# Mutations in a minibinder against a Bet v I/Major latex protein

The target was a Bet v I/Major latex protein domain-containing protein from Brassicales.

Target sequence: MTSIQTLDLEIQVNMTAGRFFNSFKKKEGNFTDKTEAVSVHRDDPKSNSSIQIWNFIVDGKMEQVKEKIEVDEENKSVSFLAIEGDVLEQYKSYKITLDVVPRDGVCVAKWTWEYEKIHDDVPIPTKYIAFVADYTRDLETRLLSES

Starting binder sequence: EIRIRIEAAASNVEHVKELFAYFLGLNEGEKARMKKGFDAMKSLQERTGRPVVFLLDADKREIVIRLAPN

Predicted complex (target, then binder):
């Protein structure tokens, strides 16, 4: 029997917290070279939540995850709760939360993992940590290039 | 600037090492040198029972490994 574990990744992003956070309110389009997100169903436009299927390349393999995404605009926070997908072959539960924290003209993307391994010999989710770090840097580059 | 903070039990030390090597772009010789420090901290964690905190500052190419403050 395992328990919920957590870990953090903090990445400085060279734009305002609002600008970076607002990019996560878009529900369509490619975010990076290794990511393709496709909405499964339309949500109520007034809802803070949606369900998306993400197809992405991690460790040179295509993986898919179906996630419930909840946006908390007041706290500039977005959560991604896995409900189906390759990740749940190793984890009973798997949730990532992004908190976008202002820092003197820029911001910090604080990514927090909450997960429960299916058994003790399952590794910590290092490949997904690497993916999210690369994703954040690529998204920053893309956003800074837009006019 | 990327900073990574991981609090992990000794069983995860090898996975953390590989993650940090990835972000630092280390060759096999550099990985081997880094392994010694990680193994020492794994042994310390096993003796004390305290979690280990791994910190990476990728821009400064710095790794800090220490016991958790609690």
């Amino acid at each position: 029997m395992t328990s919920i574990q957590t870990l953090d990744l903090e990445i400085q992003v060279n734009m305002t917290a609002g600008r970076f956070f607002n990019s996560f309110k878009k529900k369509e389009g490619n975010f990076t070279d290794k990511t393709e997100a496709v909405s499964v169903h339309r949500d109520d436009p007034k809802s803070n939540s949606s369900i998306q299927i993400w197809n992405f390349i991690v460790d040179g393999k295509m993986e898919q995850v179906k996630e419930k995404i909840e946006v908390d605009e007041e706290n500039k926070s977005v959560s991604f709760l896995a409900i189906e997908g390759d990740v749940l072959e190793q984890y009973k539960s798997y949730k990532i939360t992004l908190d976008v924290v202002p820092r003197d003209g820029v911001c910090v993307a604080k990514w927090t993992w909450e997960y429960e391994k299916i058994h003790d010999d399952v590794p910590i989710p290092t490949k997904y940590i690497a993916f999210v770090a690369d994703y954040t840097r690529d998204l920053e580059t893309r956003l800074l290039s837009e006019s | 600037e990327i900073r990574i903070r991981i609090e992990a039990a000794a069983s995860n030390v090898e996975h953390v090492k590989e993650l940090f090597a990835y972000f630092l772009g280390l060759n096999e010789g550099e990985k081997a040198r880094m392994k010694k420090g990680f193994d020492a901290m794994k042994s310390l964690q096993e003796r004390t029972g305290r979690p280990v905190v791994f910190l990476l500052d990728a821009d400064k190419r710095e790794i800090v490994i220490r016991l958790a403050p609690n």

All structures and binding outcomes here were computed, with no experimental measurements behind them.

## I6→L and E7→Q

On the binder's first strand, I6 rested against target L7, while E7 only grazed target T6. By the model's reckoning, the I6→L, E7→Q variant bound about as well as the start, which remained the working design. Both replacements kept those contacts. Leucine is an isomer of isoleucine and probably offered a similar hydrophobic surface.

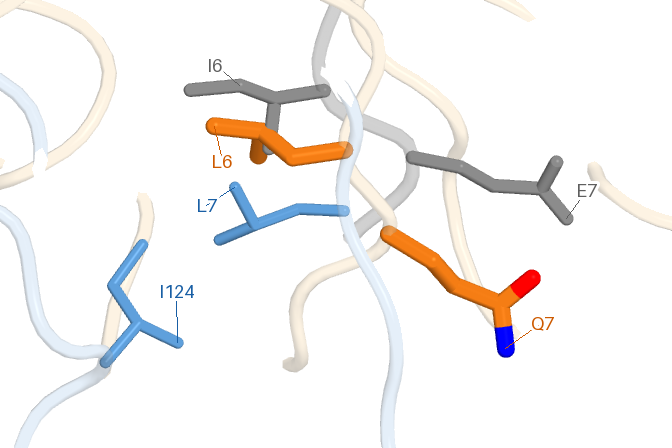
Binder mutations I6→L and E7→Q near target L7 and I124, with old side chains in gray, new ones in orange and target residues in blue. Throughout, dashed lines are the polar contacts of just the one model drawn; the text goes by what most predictions agree on, which may be fewer bonds.

## L19→Q and Y22→R

In the binder's first helix, L19 lay against target T126 and I129, and Y22 touched target A130 and hydrogen-bonded to D134. The prediction for L19→Q with Y22→R was that binding went sharply down, and the pair was dropped. No reliable bound structure emerged. More polar side chains may have spoiled a largely hydrophobic contact, but this variant could not apportion the blame.

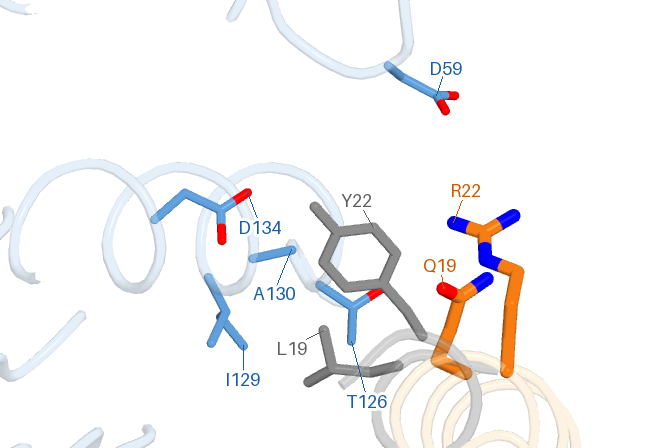
Binder mutations L19→Q and Y22→R near target T126, I129, A130 and D134.

## R5→T and F23→M

Binder R5, on the strand, shared a backbone hydrogen bond with target D8, and F23, in the helix, sat against target A133. Under R5→T and F23→M, predicted binding was preserved, and the working design stood.

T5 kept the bond, which needs no particular side chain, and M23 supplied another hydrophobic partner for A133. Elsewhere, binder N12 gained a hydrogen bond to the backbone of target I124, while binder H15 lost touch with that residue.

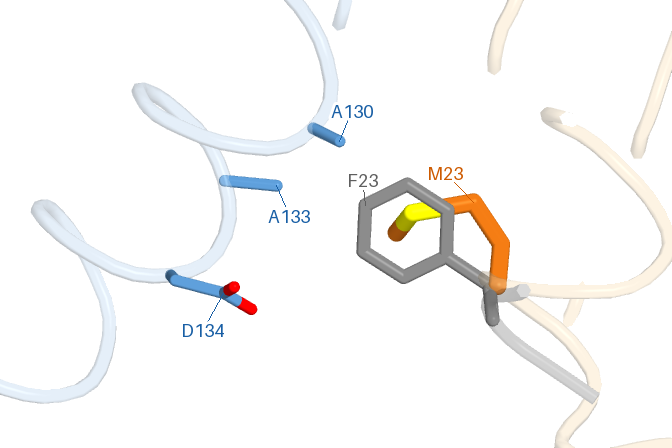
Binder mutation F23→M near target A130, A133 and D134.

## R3→E and L19→Y

Binder R3 paired through its backbone with target E10, and L19 leaned on target T126 and I129. The model judged the R3→E, L19→Y variant a far weaker binder than the working design, and it was set aside. Its placement on the target was uncertain. Glutamate might have repelled E10, tyrosine might have been too bulky for leucine's place, or both.

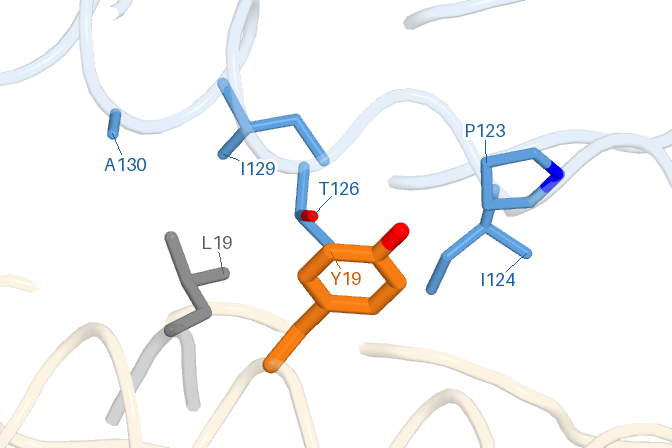
Binder mutation L19→Y near target I124, T126, I129 and A130.

## I6→L

I6→L was next made alone, at the strand position facing target L7. The computed call was flat binding, so isoleucine stayed. L6 touched target L7 and also reached I124, but the added contact brought no evident benefit. As in the earlier pair, either aliphatic side chain seemed adequate.

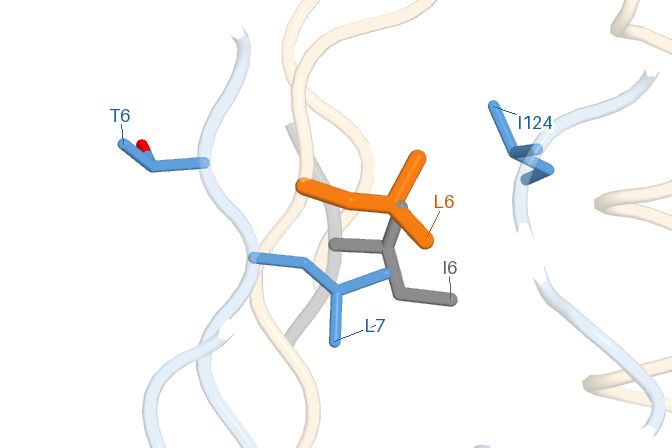
Binder mutation I6→L near target T6, L7 and I124.

## H15→I

H15, in the binder's first helix, nestled against the target loop residues P123 and I124. Predicted binding under H15→I was severely impaired, and histidine was retained. The model could not settle on a bound arrangement, leaving no contacts to explain the loss. Isoleucine's particular shape may have fitted poorly in this design, though one substitution could not show that histidine was required.

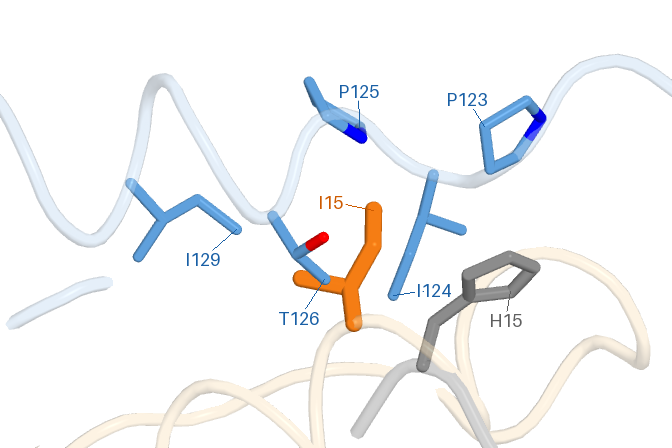
Binder mutation H15→I, laid onto the earlier design's pose, near target P123, I124 and T126.

## Y22→F

Y22→F removed the hydroxyl from the binder tyrosine that touched target A130 and hydrogen-bonded to D134. By the model's estimate, the variant was about as good a binder as the working design, which was kept.

F22 still met A130 but lost the hydrogen bond, and binder R3 now lay near the similarly charged target R103. The bond probably contributed little, as often happens when water can satisfy the same groups.

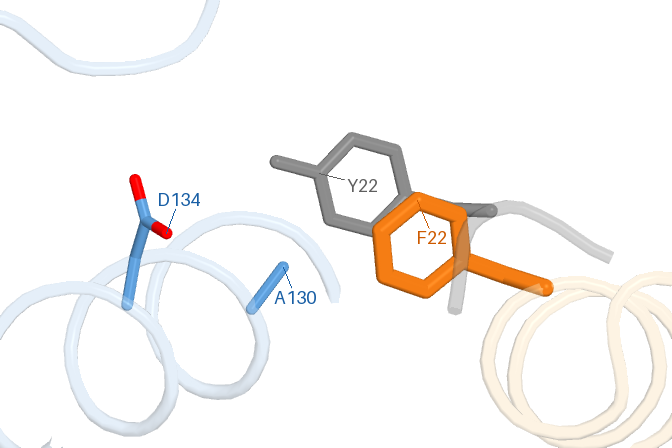
Binder mutation Y22→F near target A130 and D134.

## N12→D

Early in the binder's first helix, N12 hydrogen-bonded to target K117 and rested on I124. For N12→D, the prediction was that binding went far up, and this variant became the working design.

D12 kept the I124 contact and formed a salt bridge with K117. Aspartate has nearly the shape of asparagine, so it probably added attraction to the positive lysine without disturbing the fit.

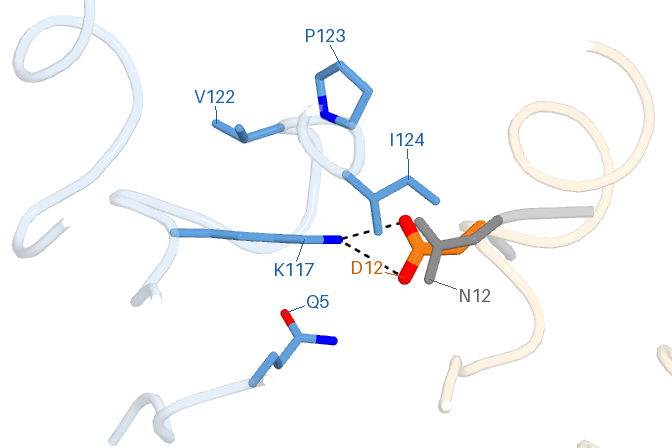
Binder mutation N12→D near target K117, V122, P123 and I124.

## V52→A

V52, on the binder's second strand, had no lasting contact with the target. Modelled binding under V52→A was improved, and the mutation joined D12 in the working design. A52 made no steady contact either, so the interface did not explain the gain. An adjustment within the binder's own fold was one possibility.

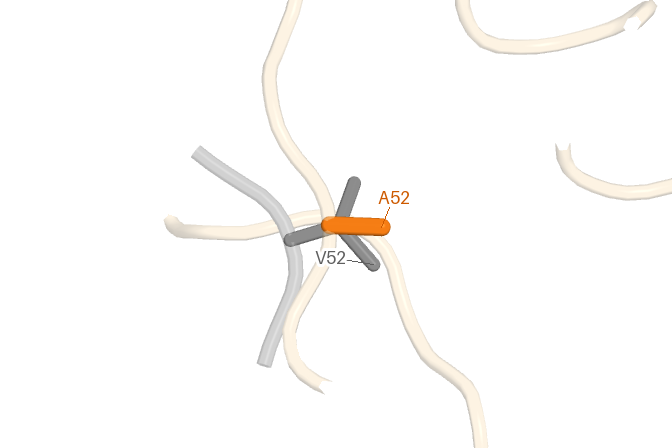
Binder mutation V52→A, with no target residue close enough to be drawn.

## D12→G

Binder D12 now formed the salt bridge with target K117, lay against I124 and hydrogen-bonded to the I124 backbone. The model rated the D12→G variant a weaker binder than the working design, so aspartate stayed. G12 merely brushed I124. Losing the side chain's interactions was the likely cause, and glycine's flexibility may also have loosened the helix.

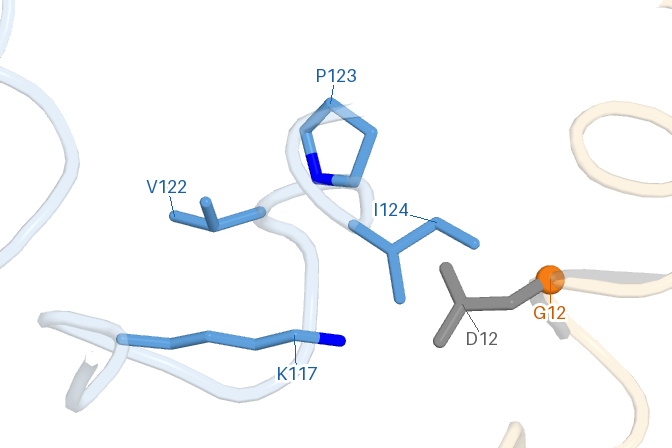
Binder mutation D12→G near target K117, V122, P123 and I124.

## R3→I and F23→L

In this working design, binder R3 made both a backbone hydrogen bond and a salt bridge with target E10, despite lying near target R103. Binder F23 touched target A133. The computed call for R3→I with F23→L was that binding went down, and neither was kept.

I3 retained only the backbone bond, and L23 scarcely reached A133. Binder L19 and Y22 gained packing against target A130 and D134 respectively, while binder I6 lost a contact with target I124. Either the missing salt bridge or the poorer fit at A133 could have mattered.

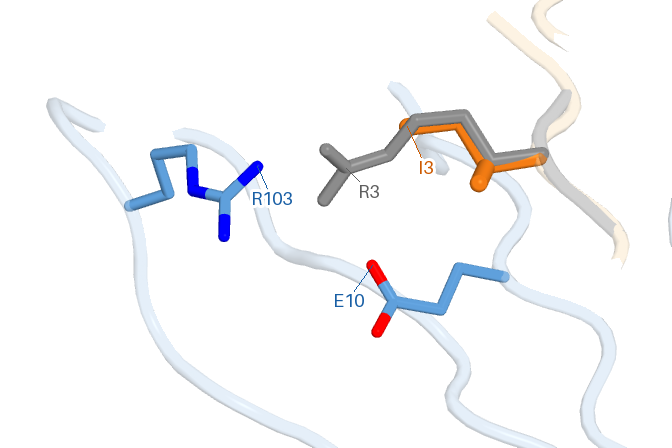
Binder mutation R3→I near target E10 and R103.

## R3→F and E7→R

R3→F replaced the same partner of target E10, while E7→R changed a binder residue that only skimmed target Q5 and T6. Predicted binding was impaired, and the working design stood.

F3 kept the backbone bond without the salt bridge, and R7 grazed T6. Losing the charge pair again suggested that arginine was useful at position 3, although the accompanying mutations prevented a firm attribution.

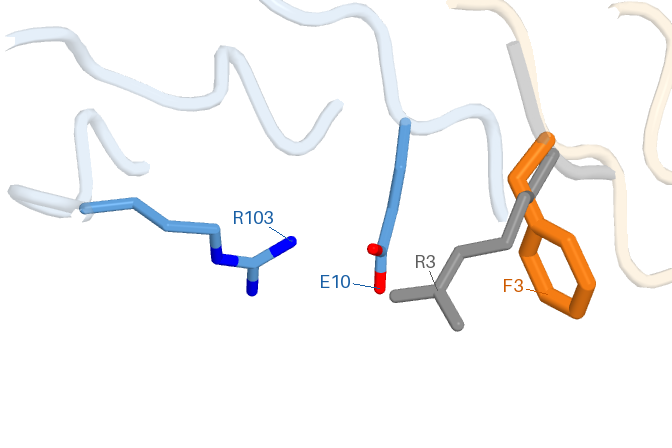
Binder mutation R3→F near target E10 and R103.

## E1→H

At the binder's amino terminus, E1 shared a backbone hydrogen bond with target Q12. By the model's reckoning, the E1→H variant roughly matched the working design, and it was not adopted. H1 kept that bond, added another to Q12 and packed against it. These interactions may only have repaid the cost of taking polar groups out of water.

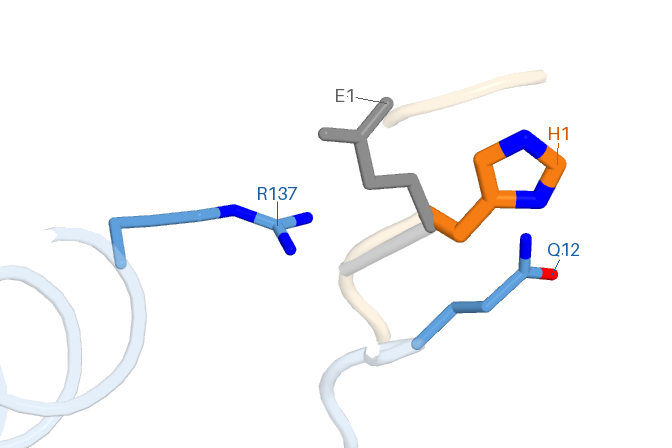
Binder mutation E1→H near target Q12 and R137.

## Y22→R

Binder Y22 was hydrogen-bonded to target D134 when Y22→R was tried alone. The prediction was flat binding, and tyrosine stayed.

R22 lay against target A130 without forming a salt bridge to D134, and binder L19 also reached A130. Arginine's hydrocarbon stem probably stood in for the ring. This pointed toward L19→Q as the trouble in the earlier pair, although the working design had changed since then.

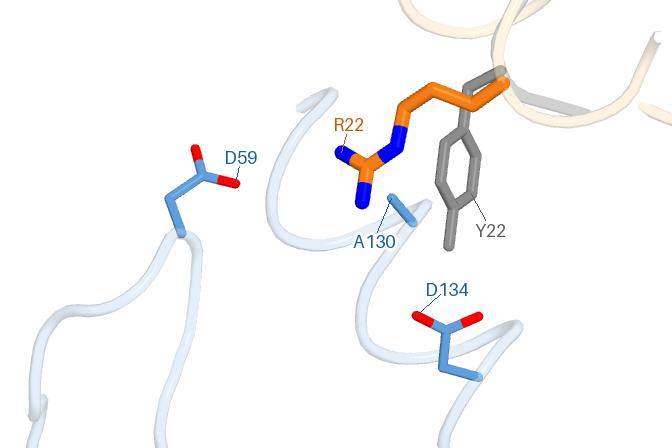
Binder mutation Y22→R near target D59, A130 and D134.

## I4→Y

I4 sat midway along the binder's first strand, against target L9. Under I4→Y, modelled binding was greatly impaired, and the mutation was rejected.

The binder shifted, and Y4 met target I11 instead. The backbone bonds from binder E1 and R5 to target Q12 and D8 disappeared, as did the contact between binder I6 and target I124. New packing of binder L19 and Y22 on target A130 and D134 did not compensate. The large ring probably pried the paired strands apart.

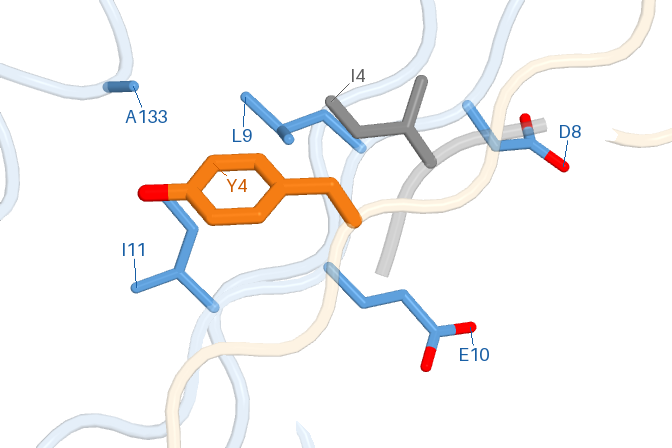
Binder mutation I4→Y near target D8, L9, E10 and I11.

## S11→E

S11, near the beginning of the binder's first helix, made only glancing contact with target D120. The model found the S11→E variant about as good a binder as the working design, which went unchanged. E11 was similarly peripheral, perhaps leaving its negative charge too exposed to water to repel D120 appreciably.

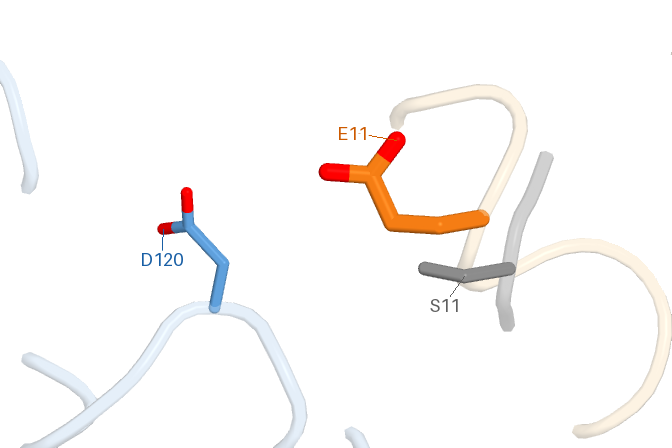
Binder mutation S11→E near target D120.

## H15→V

Binder H15 rested on target P123 at this stage. The computed call for H15→V was that binding held level, and histidine remained.

V15 touched target I124 and T126 instead, and binder L19 gained contact with target A130. Valine, like isoleucine, is hydrophobic and beta-branched, so those properties alone could not explain the H15→I result. Valine's smaller size, or the D12 and A52 now present, may have made the difference.

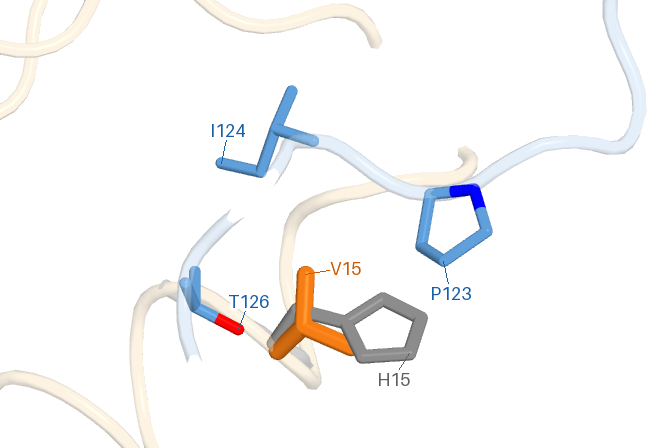
Binder mutation H15→V near target P123, I124 and T126.

## E1→M and L26→A

Binder E1 held target Q12 through a backbone bond, while L26, in a binder loop, had no persistent target contact. With E1→M and L26→A, predicted binding was improved, and both entered the working design.

M1 kept the bond and settled against target Q12 and V108, whereas A26 still lacked a steady contact. Methionine's flexible, nonpolar side chain offered a plausible explanation, but neither mutation was tested alone, and V52→A had shown that positions outside the interface could matter.

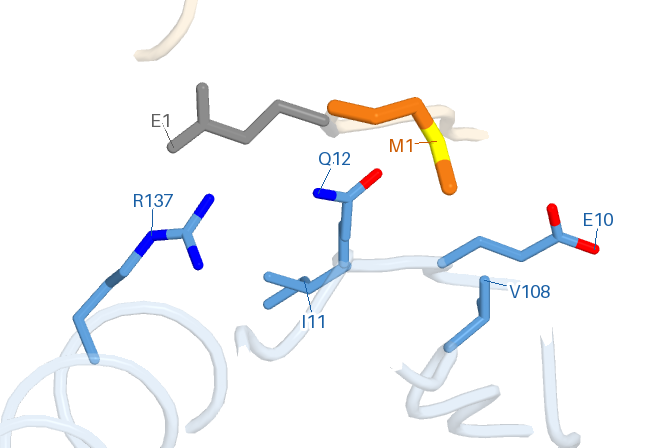
Binder mutation E1→M near target I11, Q12, V108 and R137.

## R3→P and E7→F

Binder R3 made its backbone bond with target E10, and E7 lightly brushed target Q5 and T6. The model ranked the R3→P, E7→F variant a far weaker binder than the working design, and it was discarded.

No dependable complex was obtained. Proline lacks an amide hydrogen and restricts the backbone, so broken strand pairing was a likely cause, though a contribution from F7 could not be excluded.

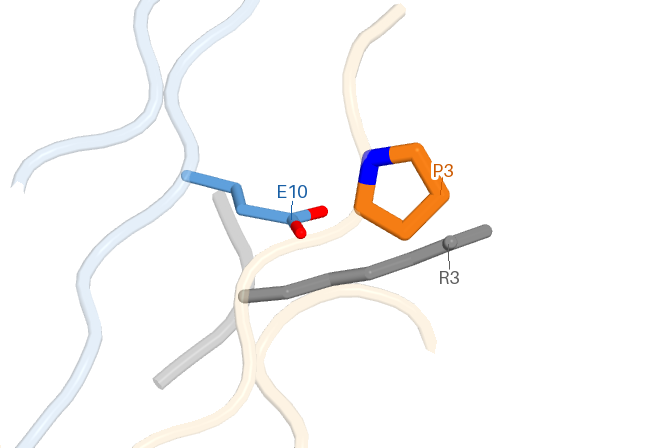
Binder mutation R3→P, laid onto the earlier design's pose, near target E10.

## The final design and what the target favored

The best design carried E1→M, N12→D, L26→A and V52→A, and was predicted to bind far better than the start, with a confidently modelled interface.

Final binder sequence: MIRIRIEAAASDVEHVKELFAYFLGANEGEKARMKKGFDAMKSLQERTGRPAVFLLDADKREIVIRLAPN

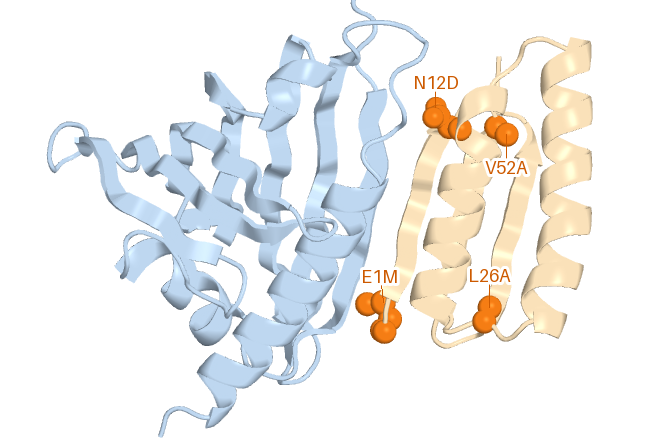
The whole final complex, with the target in pale blue, the binder in pale orange and side chains that differ from the start as orange spheres.

The predictions favored a binder that paired its backbone at positions 1, 3 and 5 with target Q12, E10 and D8. Alternating with these, aliphatic side chains at binder positions 2, 4 and 6 met target I11, L9 and L7, with leucine serving as well as isoleucine at 6. Methionine at 1 and arginine at 3 looked preferable, although that evidence came from paired mutations.

On the binder's helix, the clearest preference was for aspartate at 12, opposite target K117. Leucine at 19, against target T126 and I129, appeared worth keeping. Position 15 accepted histidine or valine, position 22 accepted tyrosine, phenylalanine or arginine against target A130, and position 23 accepted phenylalanine or methionine against target A133. Outside the interface, alanine was favored at 52 and, together with M1, at 26.

The predictions argued against tyrosine at binder position 4, glycine at 12 and, at least in the starting design, isoleucine at 15. Less directly, they warned against proline in the pairing strand and against polar or bulky replacements for L19.